Antibody Fv mutants against a Mesorhizobium response regulator

The antibody covers a surface of a Mesorhizobium response regulator centred on one helix, the loop after it and the strands alongside, where nonpolar side chains are bordered by charged ones. All structures and effects here come from a structural model, so they are likely but have not been checked by experiment.

Target sequence: MRKPLALIVEDEPMIVVDIEASLKQAGFAVASEPSCVRARQILALVEPDVVILDVLLQDGVSSSVAEELVARNIPFVVYSATDIEDRGEAFKAGTFVEKPADDSVLVALASSMARHPRLANTLPSG

Starting Fv: VH: QVQLVESGGGVVQPGRSLRLSCAASGFTLSSYNMHWVRQAPGKGLEWVAVIKSGEGDTYSVDSVKGRFTISRDNSKNTLFLQMNSLRAEDTAVYYCAKRGSSGYSRYPLDVWGQGTTVTVSS VL: QSVLTQPPSVSAAPGQKVTISCSGSSSSFGIDYLSWYQQLPGTAPKLLIYDATNRASGIPDRFSGSKSGTSTTLGITGLQTGDEADYYCGTVDRSLLRNVFGGGTKLTVL

HC and LC mark the antibody's heavy and light chains, each numbered sequentially. Residues without a chain label belong to the target. The starting Fv is the initial running best.

LC L97→I alters a CDR-L3 leucine that rests against R38, Q41 and I42 on the central helix. The mutation is predicted to impair binding severely. No reliable pose emerges, so there are no new contacts to inspect, but a side chain that branches next to the backbone may fit poorly here.

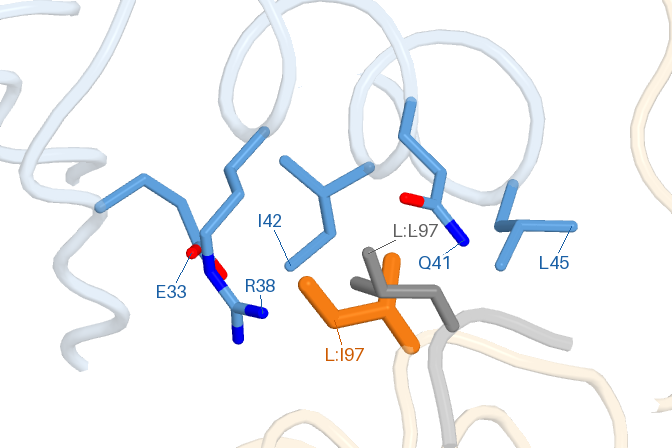
LC L97→I, with the old side chain in gray, the new one in orange, and target residues including R38, Q41 and I42 in blue. Each close-up shows one of several predicted models, with close polar atoms joined by dashes; the description keeps to bonds found in a majority of the models.

The next mutant pairs LC L97→I with HC S105→T, at a CDR-H3 serine that only grazes R2. Computed binding goes far down, again without a reliable pose. The isoleucine alone could account for this, so the threonine's own effect is unknown.

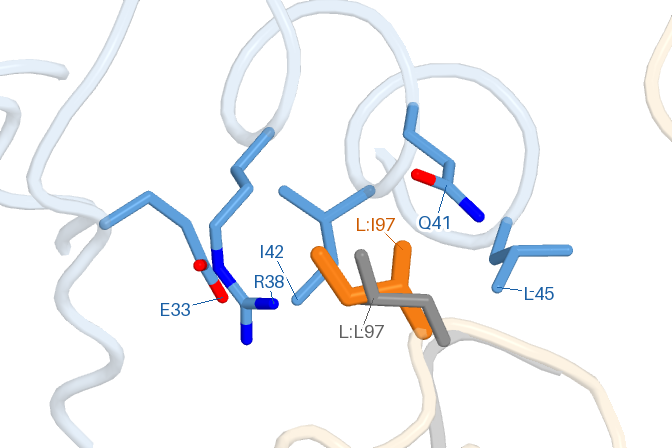
The LC L97→I mutation of the double mutant, beside R38, Q41 and I42.

LC R94→F replaces a CDR-L3 arginine that lies against A31 and hydrogen-bonds to R38 through its backbone. Computed binding goes up sharply, and this mutant becomes the running best. The phenylalanine touches both A31 and I42. The pose shifts, taking LC F29 off L5 and A31 and breaking the backbone hydrogen bond from HC Y104 to R2. An aromatic ring probably suits this nonpolar patch between strand and helix better than a charge does.

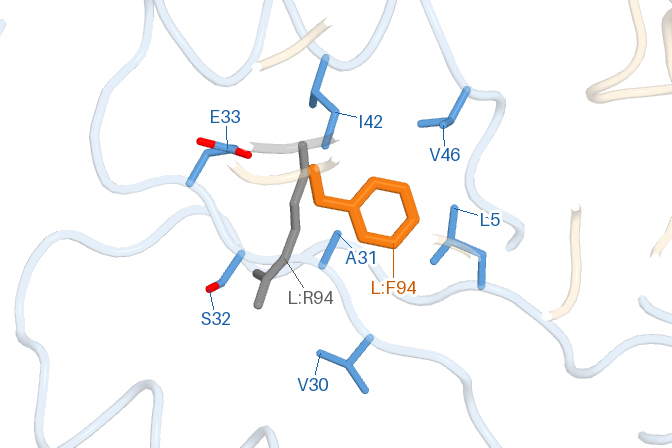
LC R94→F among L5, A31, I42 and V46.

On that background, LC L97→N puts a polar amide where leucine contacts R38, Q41 and I42. It is predicted to impair binding. Asparagine stays against Q41 and I42 and adds hydrogen bonds to E33 and the R38 backbone, but these may not repay the cost of stripping water from the amide.

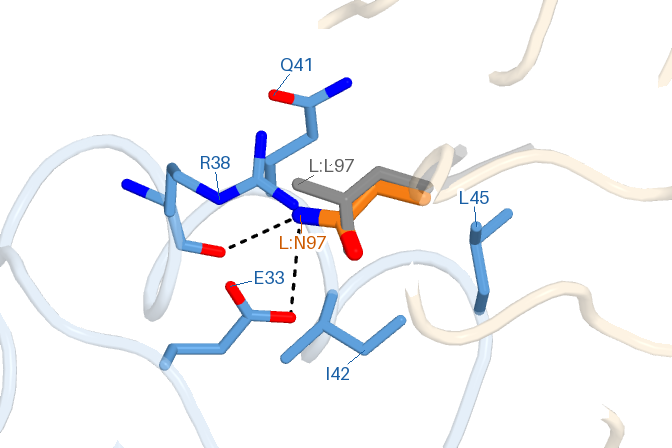
LC L97→N near E33, R38, Q41 and I42.

HC K52→R keeps a positive charge in CDR-H2, where lysine forms a salt bridge with E68, touches A44 and hydrogen-bonds to the backbone of R40, close to that residue's own positive charge. Computed binding goes down steeply. Arginine makes the same contacts, so they do not explain the loss. Its bulkier tip may fit badly, and HC R99 now sits near the similarly charged R72.

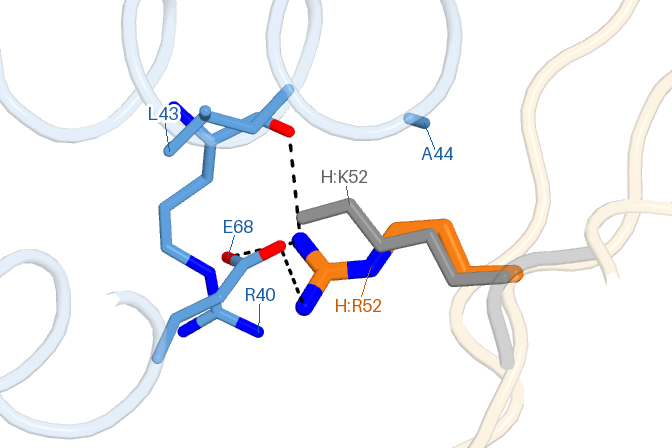
HC K52→R with R40, A44 and E68.

LC L97→A trims the leucine lying on R38, Q41 and I42 to a methyl group. Computed binding is about unchanged, and the running best keeps leucine. Alanine loses R38 but still touches Q41 and I42 and retains the backbone hydrogen bond to Q41, while LC F94 trades I42 for V30. The full length of leucine seems dispensable.

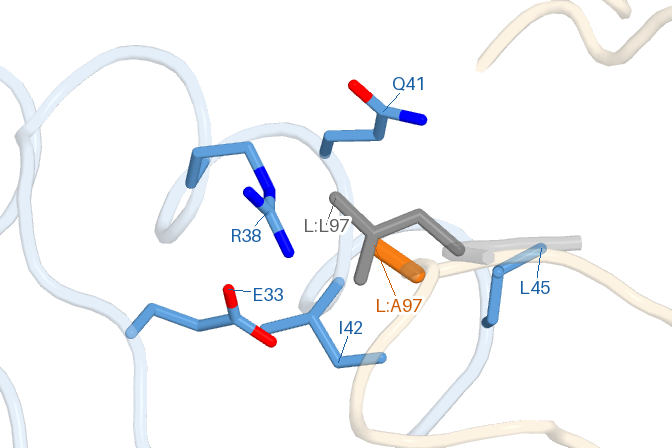
LC L97→A beside R38, Q41 and I42.

HC K52→S shortens the lysine that reaches E68, A44 and the R40 backbone. This is predicted to impair binding. Serine keeps only A44, and although HC Y59 gains contacts with R40 and Q41, HC E55 now faces the like charge of E68. Lysine probably helps both by pairing with E68 and by offsetting the acids around it.

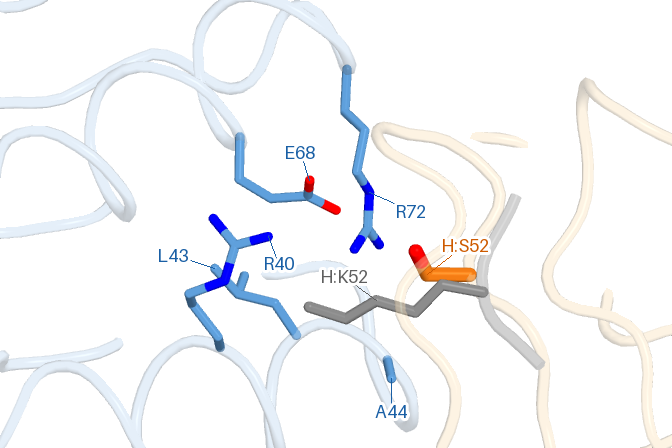
HC K52→S near R40, A44 and E68.

HC Y59→N changes a CDR-H2 tyrosine that covers Q41 and A44 and hydrogen-bonds to the R40 backbone. Computed binding goes down heavily, and the complex cannot be placed with confidence. A short amide presumably cannot replace a broad ring laid against the helix.

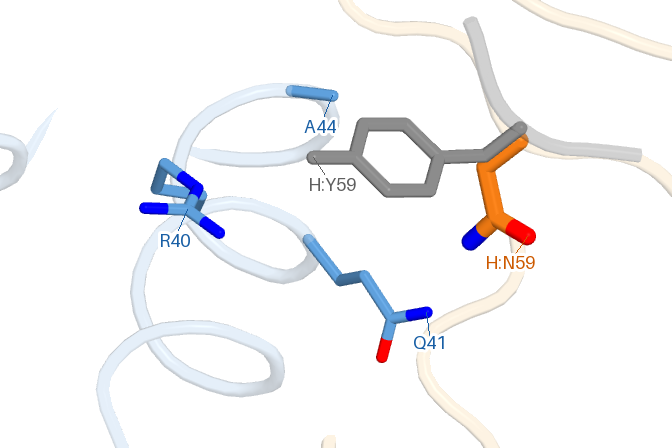
HC Y59→N with R40, Q41 and A44.

HC G54→F adds a large side chain at a CDR-H2 glycine that has no consistent contact with the target. The mutation is predicted to improve binding and joins the running best. The ring reaches E67, E68 and A71 on a second helix. Covering this extra surface probably outweighs the loss of the hydrogen bond from HC Y59 to the R40 backbone.

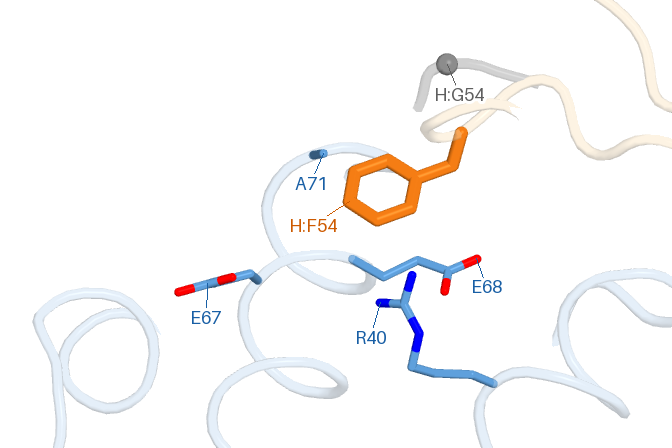
HC G54→F beside E67, E68 and A71.

HC R106→Y and HC Y107→F come together in CDR-H3. The arginine lies on E47 and forms a salt bridge with it, while the tyrosine touches R2, L5 and V46 and hydrogen-bonds to the E47 backbone. Computed binding goes up, and both mutations are carried forward. HC Y106 rests on E47 without the salt bridge, and HC F107 keeps just L5 and V46. The lost polar contacts may be worth little here, but neither mutation can be credited separately.

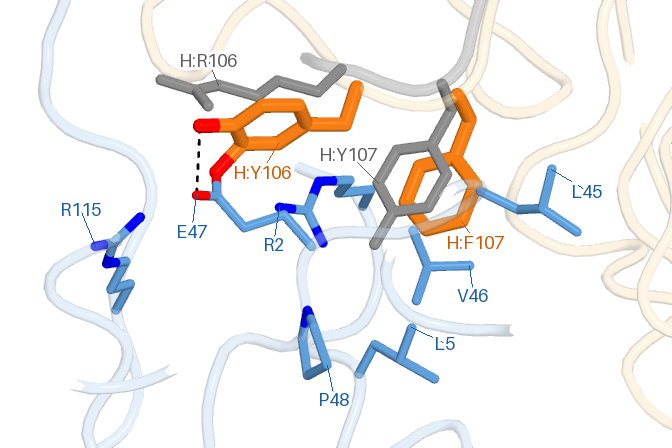
HC R106→Y and HC Y107→F near R2, L5, V46 and E47.

HC Y59→E puts an acid in place of the ring over Q41 and A44. It is predicted to impair binding greatly. Glutamate touches and hydrogen-bonds to Q41 but leaves A44, and LC F94 loses I42. A flexible, charged side chain appears to be a poor substitute for a flat ring.

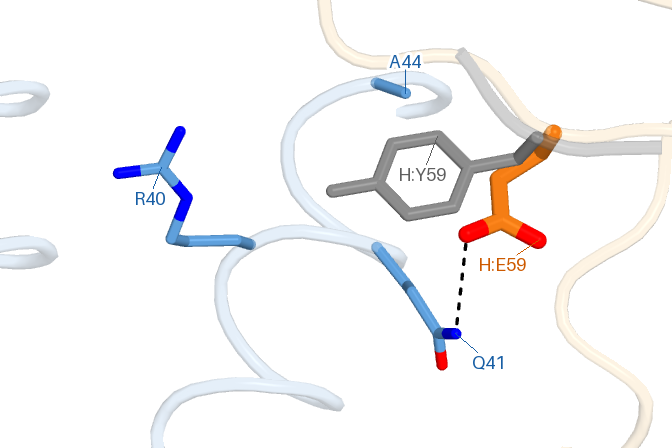
HC Y59→E beside R40, Q41 and A44.

With HC F107→L, a smaller aliphatic side chain replaces the ring on L5 and V46. Computed binding goes down. Leucine holds only V46, HC Y106 leaves E47 and LC F94 leaves L5. New peripheral contacts with R118, L119 and A120 do not compensate, suggesting that the ring's reach toward L5 matters.

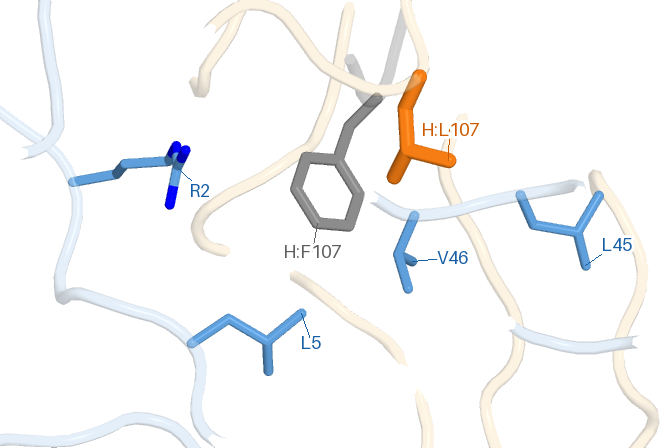
HC F107→L with L5, L45 and V46.

HC Y59→H exchanges the tyrosine on Q41 and A44 for a smaller ring. Computed binding holds roughly level, and tyrosine stays in the running best. Histidine keeps Q41, while HC V50 picks up A44 and HC R99 hydrogen-bonds to the L45 backbone. Set beside asparagine and glutamate, this suggests that an aromatic ring matters more than the tyrosine hydroxyl.

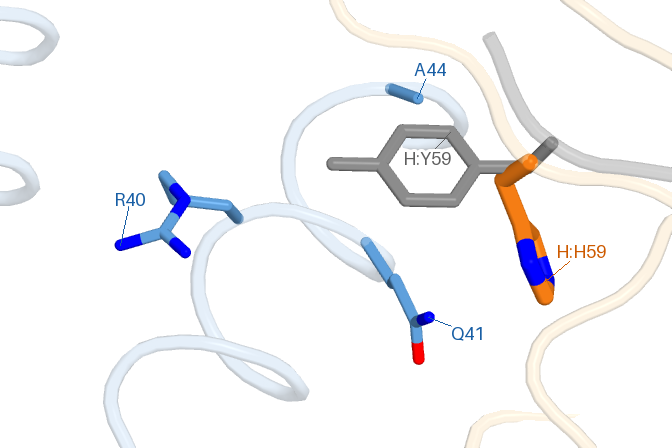
HC Y59→H near R40, Q41 and A44.

LC V92→L enlarges a CDR-L3 valine seated on L45 and V46. The change is predicted to impair binding strongly. Leucine adds I42 to those contacts, but the pose shifts, and despite new hydrogen bonds elsewhere, HC Y106 loses E47 and HC F107 loses L5 and V46. The extra bulk probably pries these CDR-H3 rings off the target.

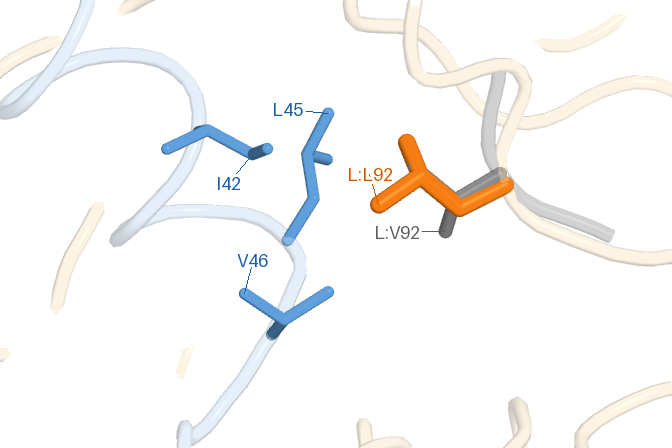
LC V92→L among I42, L45 and V46.

LC L97→K brings a positive charge to the leucine's site on R38, Q41 and I42. Computed binding goes down. Lysine touches all three and forms a salt bridge with E33, but the backbone hydrogen bond to Q41 disappears, as does that from LC S95 to R38. Repulsion from nearby R38 may unsettle the loop.

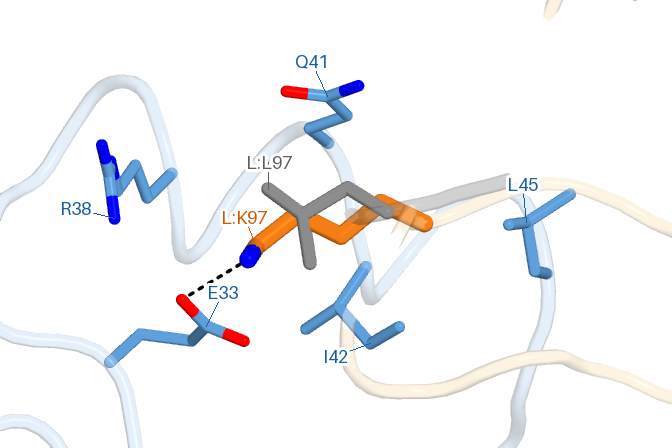
LC L97→K with E33, R38, Q41 and I42.

HC N33→D makes an acid of the CDR-H1 asparagine that hydrogen-bonds to the A44 backbone. This mutation is predicted to impair binding. Aspartate merely brushes L43 and A44, and both HC F107 and LC F94 lose L5. The likely cause is that aspartate cannot donate a hydrogen bond to a backbone carbonyl.

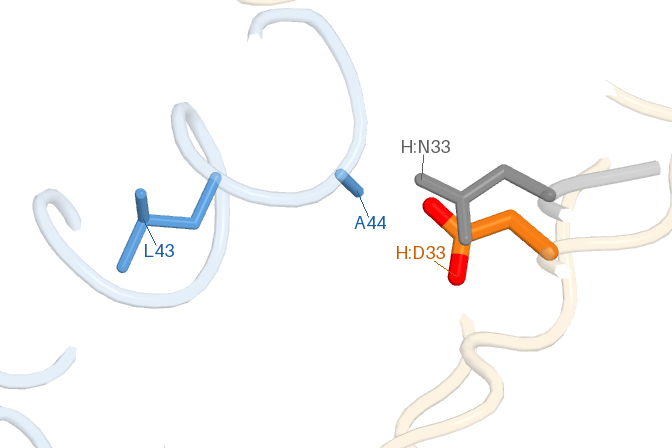
HC N33→D beside L43 and A44.

HC K52→Q is combined with HC Y106→T, changing both the lysine that engages R40, A44 and E68 and the tyrosine on E47. Computed binding goes far down. Glutamine keeps A44, loses the R40 backbone and reduces the E68 salt bridge to a hydrogen bond. Threonine touches V46 instead of E47, and HC F107 leaves L5. The lost charge pair probably contributes, though the two mutations' effects cannot be separated.

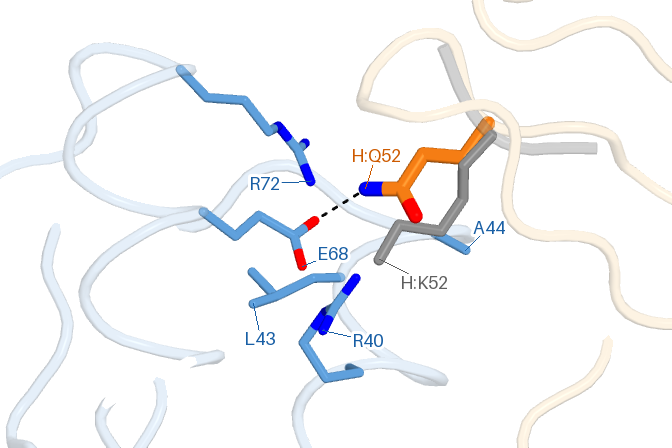
The HC K52→Q mutation of the double mutant, near R40, A44 and E68.

The best design overall carries LC R94→F, HC G54→F, HC R106→Y and HC Y107→F. Its interface is modelled with confidence, and its computed binding is far above that of the starting Fv.

Its sequence: VH: QVQLVESGGGVVQPGRSLRLSCAASGFTLSSYNMHWVRQAPGKGLEWVAVIKSFEGDTYSVDSVKGRFTISRDNSKNTLFLQMNSLRAEDTAVYYCAKRGSSGYSYFPLDVWGQGTTVTVSS VL: QSVLTQPPSVSAAPGQKVTISCSGSSSSFGIDYLSWYQQLPGTAPKLLIYDATNRASGIPDRFSGSKSGTSTTLGITGLQTGDEADYYCGTVDFSLLRNVFGGGTKLTVL

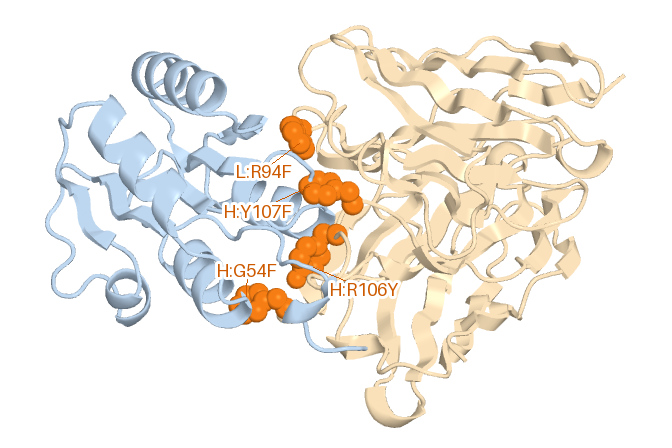
The whole final complex, with the target in pale blue, the antibody in pale orange and the side chains that differ from the start as orange spheres.

Against this target, the predictions favor aromatic cover of the nonpolar patch formed by L5, A31, I42 and V46. The clearest case is LC F94, supported by HC F107, with HC Y106 alongside on E47. HC F54 extends the interface to the helix bearing E67, E68 and A71. Along the central helix, the predictions favor tyrosine or histidine at HC 59, a compact valine at LC 92, and leucine or alanine at LC 97. The preferred polar anchors are HC N33, bonded to the A44 backbone, and HC K52, paired with E68. HC E55 and HC D57 also pair with R40, though no mutant tests them.

The changes to avoid, by the same predictions, are extra bulk at LC 92, isoleucine or a polar side chain at LC 97, loss of the ring at HC 59 or HC 107, an acid at HC 33, and replacement of HC K52, even by arginine. A new hydrogen bond or salt bridge does not by itself raise computed binding on this surface, where the fit of the side chain appears to count for more.